# Substitutions in a nanobody against a Bacillaceae DNA alkylation repair protein

A helical tyrosine stood out at the modelled binding site on this DNA alkylation repair protein from Bacillaceae. It lay among methionines and a proline, while another part of the site was rich in lysine and arginine. Nothing here was measured: the structures and the outcomes were all computed predictions.

Target sequence: MSEQVSKLKALFDENKNAANAGPMEAYMKHHFPFLGIKAPERTRLTRQFLNETAIHKGKTLPVSFLKELWALPEREYHYTAIDFTQRMHKVYEKEHLPFFEELIVTNSWWDSVDGLAPNVLGPYFKAYPDRLHHADKWALHENMWLRRTAILYQLKEKEQTDEERLFRYCRQNAQDPEFFIRKAIGWALREYSKTKPEPVENFIEKESLSNLSKREGLKQIQRVKKECSW

Starting nanobody, numbered sequentially rather than by an antibody scheme: QVQLVESGGGVVQPGRSLRLSCAASGFFSDDDNMGWYRQAPGKQRELVAYISDAGDDIRYADSVKGRFTISRDNSKNTMYLQMNSLKPEDTAVYYCARFTGGFYFDFYWGQGTQVTVSS

Structure prediction before any mutation:
């Protein structure tokens, strides 16, 4: 364990909260242990660590440090690794994609993937659009978290959304019985409908989506229609 | 600033019913999930029931299945726990919990409401 990771671990251990840890673990269906450090406190402690070490000021992504955090059992370290990776998006290199893929397919649950997809892979593919054939492969991958990432990485793109790619990935997964895929389709369509409601409504009408995907995808469109009706 | 206020606790005889309410004030996101936890004296706080934002994912602790029913009314920003066939083992402080969705997972507790089941 590197000196920097040991320092961060010591800082987080001093601030763990057993009263919070139990409920957080139960909410994540006991897939991961938690220290019980809520997001505002985790942000404060992480800022303190960065001020003391300056590891975020390097010109390269500190992949070894991030991998050490990812190898720790407690979920707050995984959140910190994702936040740090996102913070350093301006230093991404094409060769970082295997590392980002590793984060998606290990310690996988909806919370980590929902952080990685729009906040890490979104900026990555915007910087390296010649790498988008990897997202095409992910949309058809046996690993559902890679499929969910392909569906969700454009969540923050608004007018810059590649609509053809988004709709293709949703269509390719429309018959998937997996709850986390059905929900991802609904969420991605709902979010894009805030920008382009008519294309989304037409897509949902045309395609044979699950009831969950349709209901979630139409939520924003139906909310706007209700607000405008008498 | 989200606030959660529980109500409906009290002292009841075994076999009777209570209905707990949890009123949320402040912003209430479409994607926020909610639940009921309880803490008996000398015990850890445990999950009793959970309900998703849409009400389509509901979970219960084994000890309360068939007796307790969780529900929510998003138009009133209120969650309920109907507790039937109460037992002395159900005696605890009951806490409302709200879970923010997405990557910035966090949660909020209410102040708790006492439920006491005794003859």
């Amino acid at each position: 364990m590197s000196e920097q990771v040991s320092k961060l671990k010591a800082l987080f251990d001093e601030n763990k909260n057993a009263a919070n840890a139990g409920p957080m673990e139960a909410y994540m269906k006991h897939h991961f242990p938690f220290l019980g450090i809520k997001a505002p406190e985790r942000t404060r402690l992480t800022r303190q660590f960065l001020n003391e070490t300056a590891i975020h000021k390097g010109k390269t992504l500190p992949v070894s440090f991030l991998k050490e955090l990812w190898a720790l059992p407690e979920r707050e370290y995984h959140y910190t690794a994702i936040d740090f990776t996102q913070r350093m998006h301006k230093v991404y290199e094409k060769e970082h994609l295997p590392f980002f893929e590793e984060l998606i397919v290990t310690n996988s649950w909806w919370d980590s993937v929902d952080g990685l997809a729009p906040n890490v892979l979104g900026p990555y593919f915007k910087a390296y659009p010649d790498r988008l054939h990897h997202a095409d492969k992910w949309a058809l991958h046996e690993n559902m978290w890679l499929r969910r990432t392909a569906i969700l990485y454009q969540l923050k793109e608004k007018e810059q959304t590649d609509e053809e790619r988004l709709f293709r990935y949703c269509r390719q997964n429309a018959q998937d019985p997996e709850f986390f895929i059905r929900k991802a389709i609904g969420w991605a369509l709902r979010e894009y409908s805030k920008t382009k409601p008519e294309p989304v409504e037409n897509f949902i009408e045309k395609e044979s989506l699950s009831n969950l995907s349709k209901r979630e995808g139409l939520k924003q469109i139906q909310r706007v229609k209700k607000e405008c009706s008498w | 600033q989200v606030q959660l206020v529980e109500s409906g606790g009290g002292v009841v005889q075994p076999g009777r019913s209570l209905r707990l309410s949890c009123a949320a004030s402040g912003f209430f996101s479409d994607d926020d999930n909610m639940g009921w936890y309880r803490q008996a004296p000398g015990k850890q706080r445990e999950l009793v029931a959970y309900i998703s934002d849409a009400g389509d994912d509901i979970r219960y602790a084994d000890s309360v299945k068939g007796r307790f029913t969780i529900s929510r009314d998003n138009s009133k920003n209120t969650m309920y726990l109907q507790m039937n066939s109460l037992k002395p083992e159900d005696t605890a402080v009951y806490y409302c919990a709200r879970f923010t969705g997405g990557f910035y997972f966090d949660f909020y507790w209410g102040q708790g409401t006492q439920v006491t089941v005794s003859s």

In the starting model, binder residues N33, Y50, F99 and F105 surrounded that tyrosine, target Y27. Framework Y37 and W109 rested on target P23, and binder D30, D31 and D56 paired with target R223, R190 and R215, respectively. Each design was built on, and compared with, the best so far, called the incumbent.

## D53F

D53F was predicted to be detrimental to binding relative to the starting nanobody. The CDR2 aspartate had only grazed target K183 and K219, and with phenylalanine there the binder could not be placed reliably. A bulky, uncharged ring probably suited those lysines less well than a carboxylate did. D53 stayed.

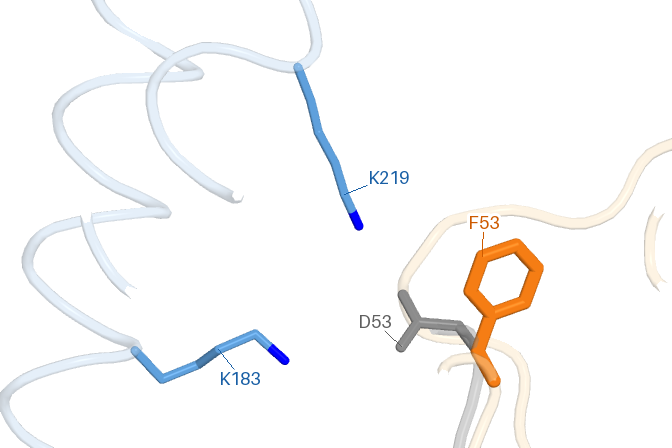
D53F beside target K183 and K219, with the old side chain gray, the new one orange and target residues blue. Each close-up shows one of several predicted models, with close polar atoms joined by dashes; the discussion ignores those that don't recur across predictions.

## A54S + F103P

The A54S + F103P design had a tighter predicted grip and became the incumbent. In CDR2, A54 had brushed target R215 and E216, while in CDR3, F103 had lain against target Y79, I82, D114 and G115. Neither replacement made a lasting contact.

Instead, binder Y104 gained a hydrogen bond to the backbone of target Y79 and settled against I82, and binder F107 reached target P23. Binder D30 lost its salt bridge to R223, and D56 was no longer close to the like-charged target E216. Proline may have reshaped CDR3 to present Y104, but neither substitution was tested alone.

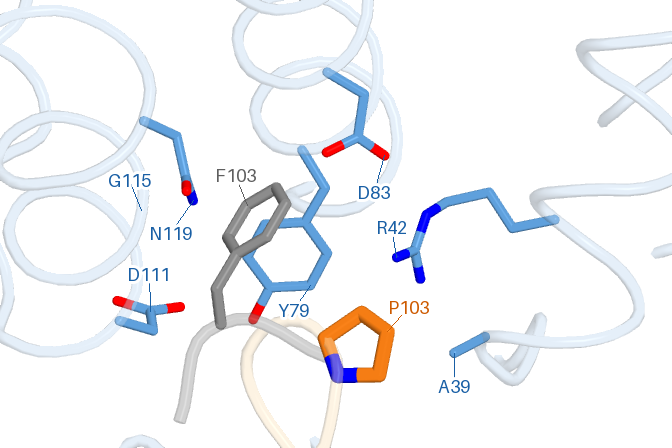
F103P with nearby target residues, including A39, Y79, D83 and G115.

## Y50M + F107D

Against the incumbent, the computed effect of Y50M + F107D was strongly negative, and the pair was dropped. Y50 in CDR2 had been in only marginal contact with target Y27. F107 in CDR3 had nestled against target N20, P23 and K38, with a backbone hydrogen bond to K38. The variant had no dependable pose. Losing that ring seemed the likelier cause, although the two effects could not be separated.

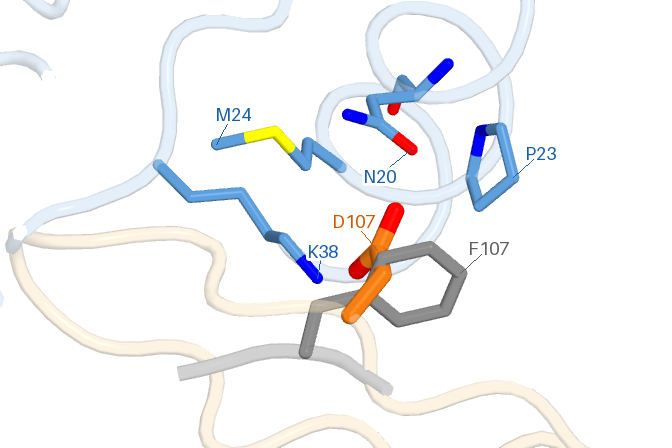
F107D laid onto the earlier design's pose, with target N20, P23, M24 and K38.

## D56E

D56E left the predicted stability of the complex about unchanged. In this incumbent, CDR2 residue D56 had no persistent partner, whereas the longer glutamate reached target R215. The salt bridge brought no evident advantage, and the substitution was not kept.

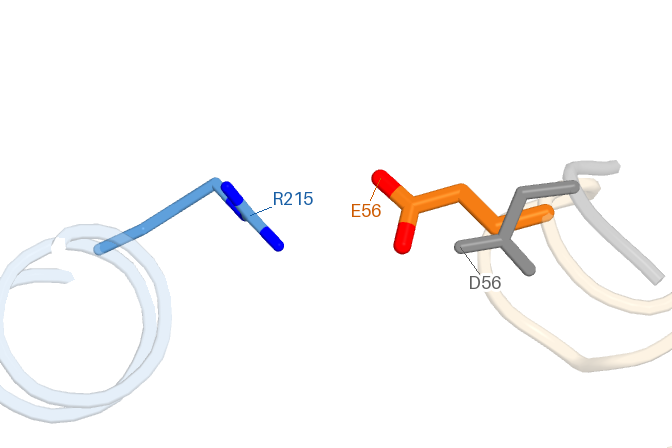
D56E with target R215.

## N33D

With N33D in CDR1, the expected result was essentially no change in binding. Asparagine had both leaned on target Y27 and hydrogen-bonded to it, while aspartate kept only the packing. The bond appeared dispensable in this background, but the incumbent retained N33.

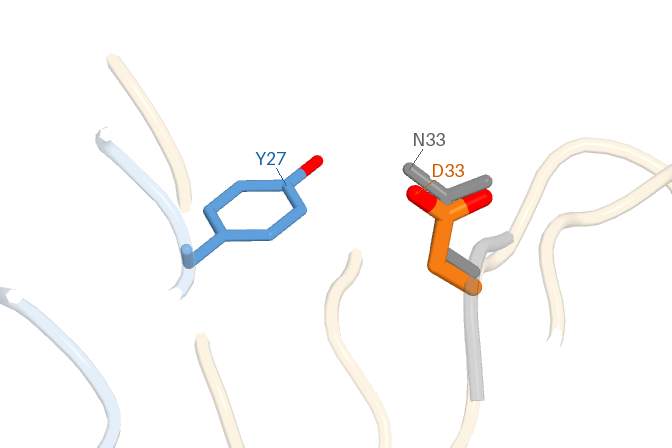
N33D with target Y27.

## S52D

S52D was predicted to be highly beneficial and was carried forward. The CDR2 serine had made no consistent contact, but aspartate formed a salt bridge with target K183. Nearby, binder D56 and D57 came to rest on target L212 and F179, respectively. Framework Y37 gained a hydrogen bond to the backbone of target P23, although binder F107 lost contact with that proline. The new charge pair plausibly anchored CDR2 and adjusted the seating of the whole nanobody.

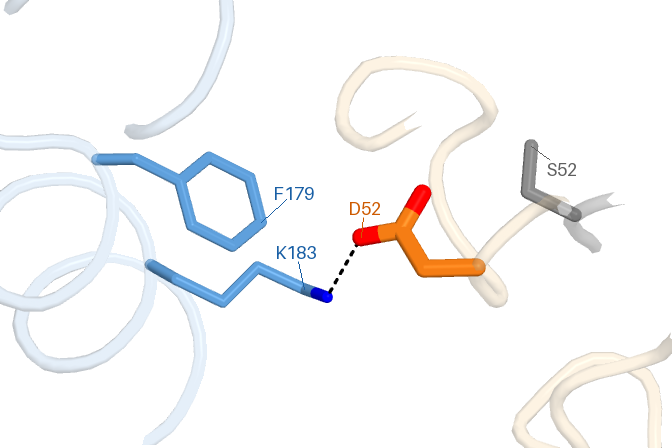
S52D with target F179 and K183.

## N33D in the S52D background

On the new incumbent, N33D loosened the modelled grip and was rejected. Again, the hydrogen bond to target Y27 went and the packing remained. This time binder D52 and D53 also lost their salt bridges to target K183, and Y37 lost its bond to P23. New contacts from binder D57, F99 and W109 to target K29, P23 and N20, respectively, did not compensate. An extra negative charge may have been harder to accommodate once D52 was present.

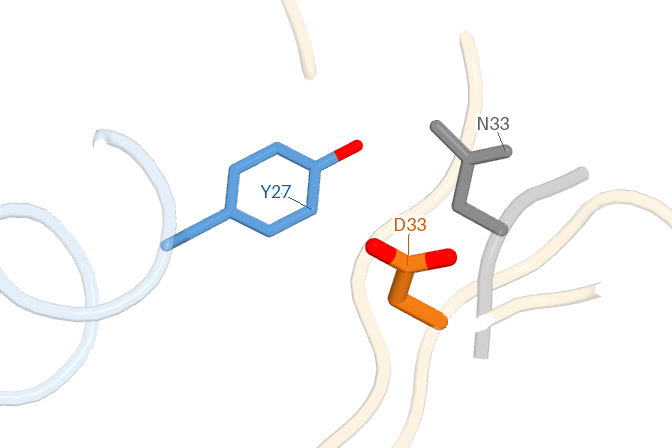
N33D in the S52D background, with target Y27.

## F99Y

F99Y came out negative for binding in the computation, so F99 stayed. Either ring at this CDR3 position lay against target Y27. Binder F107 regained target P23, but the Y37 hydrogen bond disappeared, along with the CDR2 contacts to target L212 and F179. Making room for the hydroxyl may have shifted the binder.

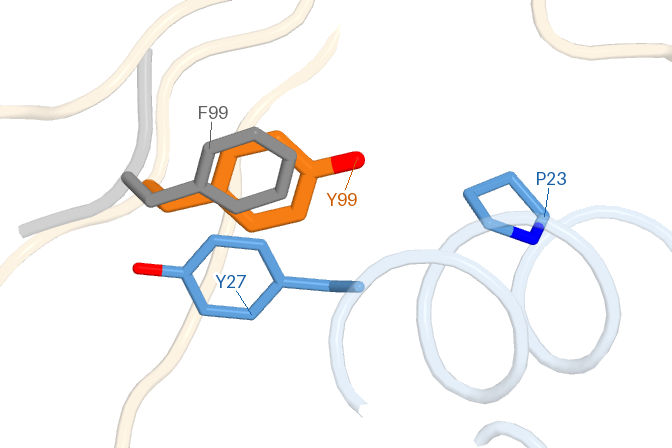
F99Y with target P23 and Y27.

## S54E

S54E greatly destabilized the predicted complex and was discarded. By now, S54 in CDR2 sat against target E216, so glutamate put two carboxylates close together. Both E54 and binder D53 gained salt bridges to target K219, yet repulsion or crowding apparently outweighed them. That reading fitted the tolerance of small, neutral alanine and serine here.

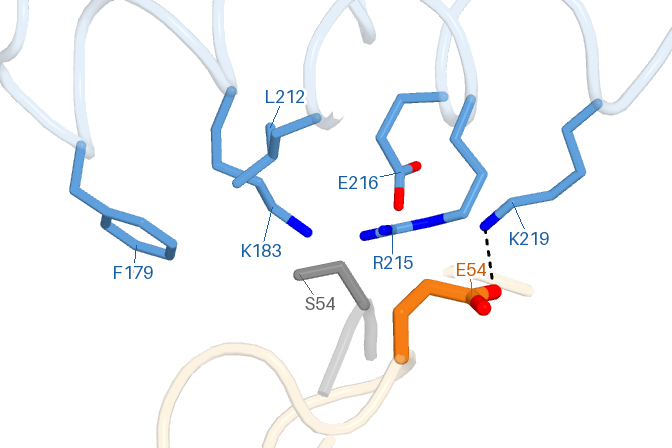
S54E with surrounding target residues, including K183, R215, E216 and K219.

## F107N

Introducing F107N brought a steep decline in predicted binding, and phenylalanine was retained. This CDR3 residue had contacted target N20, M24 and K38, with a backbone hydrogen bond to K38. With asparagine, no convincing pose emerged. Here position 107 was changed alone, and the result suggested that a small polar group could not replace the ring's broad packing surface, consistent with the earlier design containing aspartate.

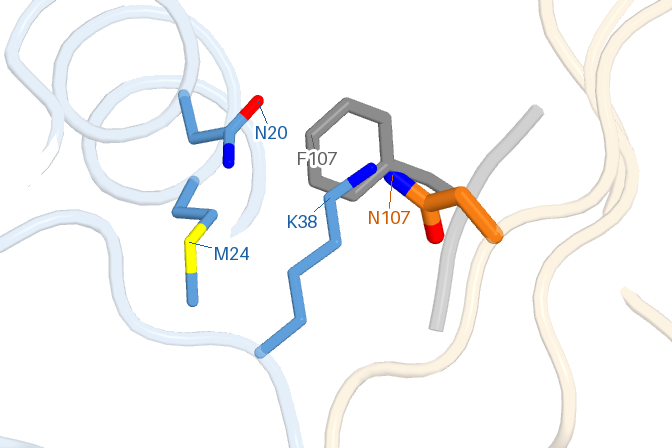
F107N with target N20, M24 and K38.

## Y50F

Relative to the incumbent, Y50F was expected to harm binding and was not adopted. The CDR2 ring still met target Y27, but binder Y37 lost its hydrogen bond to target P23, and D56 slipped off L212. The hydroxyl had no identified bond to the target, so the local contacts did not explain the loss.

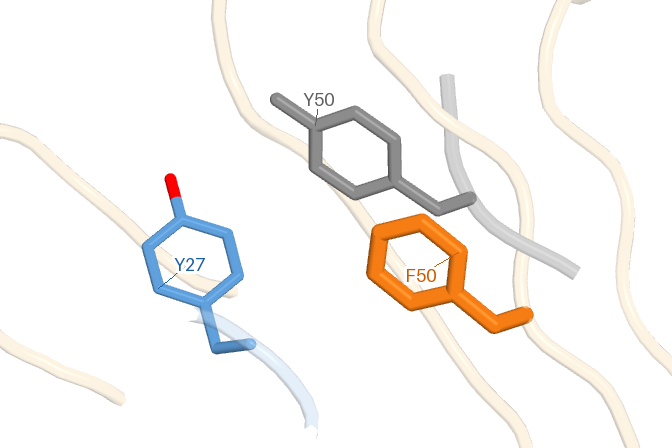
Y50F with target Y27.

## D31Q

The D31Q design held the target less tightly in the prediction, and D31 stayed. This CDR1 aspartate, initially paired with target R190, now only skimmed it. Glutamine made similarly faint contacts with target W187 and R190. Longer-range attraction to the arginine may have mattered, but the contacts offered no clear explanation.

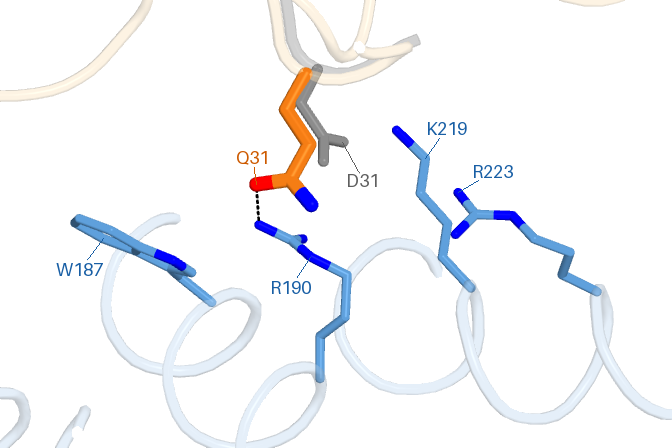
D31Q with target W187, R190, K219 and R223.

## D56K

The computed outcome of D56K was negative, leaving the incumbent in place. The CDR2 aspartate had rested on target L212 and paired with R215, whereas lysine found no stable partner. Binder Y104 gained contact with target D111, but the hydrogen bonds from N33 and Y37 were lost, as was the packing of Y50 on target Y27. A positive charge was presumably unwelcome near the arginine.

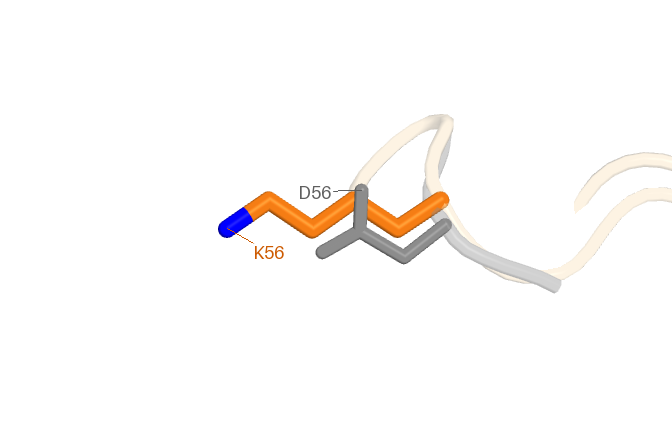
D56K, with the old binder laid onto the new pose.

## D56E in the S52D background

This time D56E stabilized the modelled complex and was kept. Glutamate preserved the contacts with target L212 and R215 and added a salt bridge to R182. The same substitution had been neutral before S52D, which suggested that D52 positioned CDR2 where one extra methylene could bring both arginines within reach.

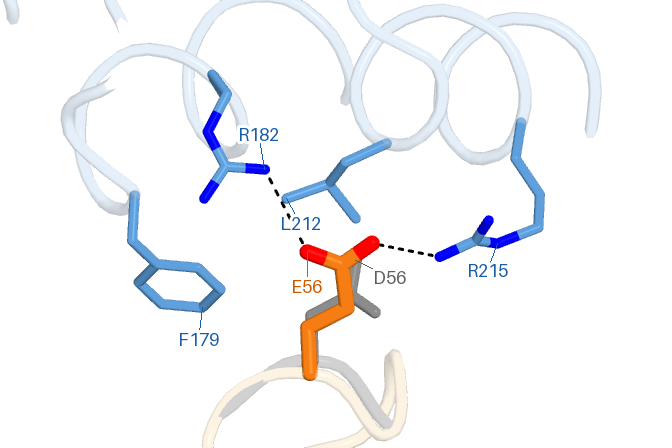
D56E with target F179, R182, L212 and R215.

## A54S + F103P + S52D + D56E

The best design overall carried these four substitutions. It had a confidently modelled interface and was predicted to bind far better than the starting nanobody.

Final sequence: QVQLVESGGGVVQPGRSLRLSCAASGFFSDDDNMGWYRQAPGKQRELVAYIDDSGEDIRYADSVKGRFTISRDNSKNTMYLQMNSLKPEDTAVYYCARFTGGPYFDFYWGQGTQVTVSS

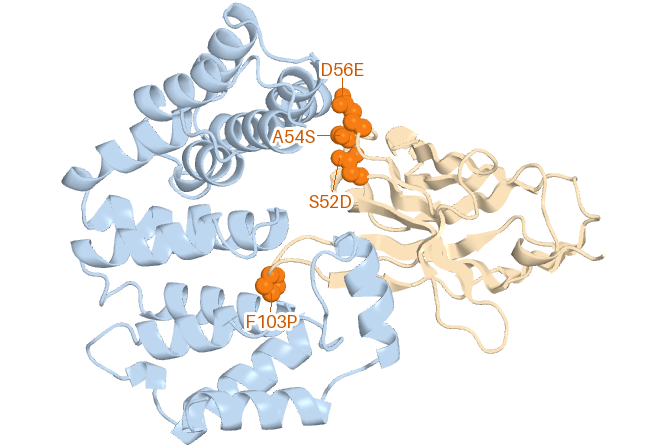
The whole final complex, with the target pale blue, the binder pale orange and the substituted side chains as orange spheres.

## What the target wanted

The predictions favored aromatic packing over the target surface around P23, M24 and Y27. Binder Y50, F99 and F105 enclosed Y27, with neutral N33 supplying a hydrogen bond. Y37 and W109 covered P23, and F107 lay against N20, M24 and K38. Elsewhere in CDR3, Y104, following P103, engaged target Y79, I82 and D83, while D106 paired with K38. The roles of Y37, W109 and residues 104 to 106 were inferred from contacts alone.

In CDR2, the models preferred precisely placed acids: aspartates at 52 and 53 facing target K183 and, with D52 present, glutamate at 56 facing R182 and R215. Position 54, beside target E216, did best small and neutral.

The predictions argued against a small polar residue at 107, an acid at 54, phenylalanine at 53, lysine at 56, glutamine at 31, and aspartate at 33 alongside D52. Even adding a hydroxyl at 99 or removing one at 50 weakened predicted binding.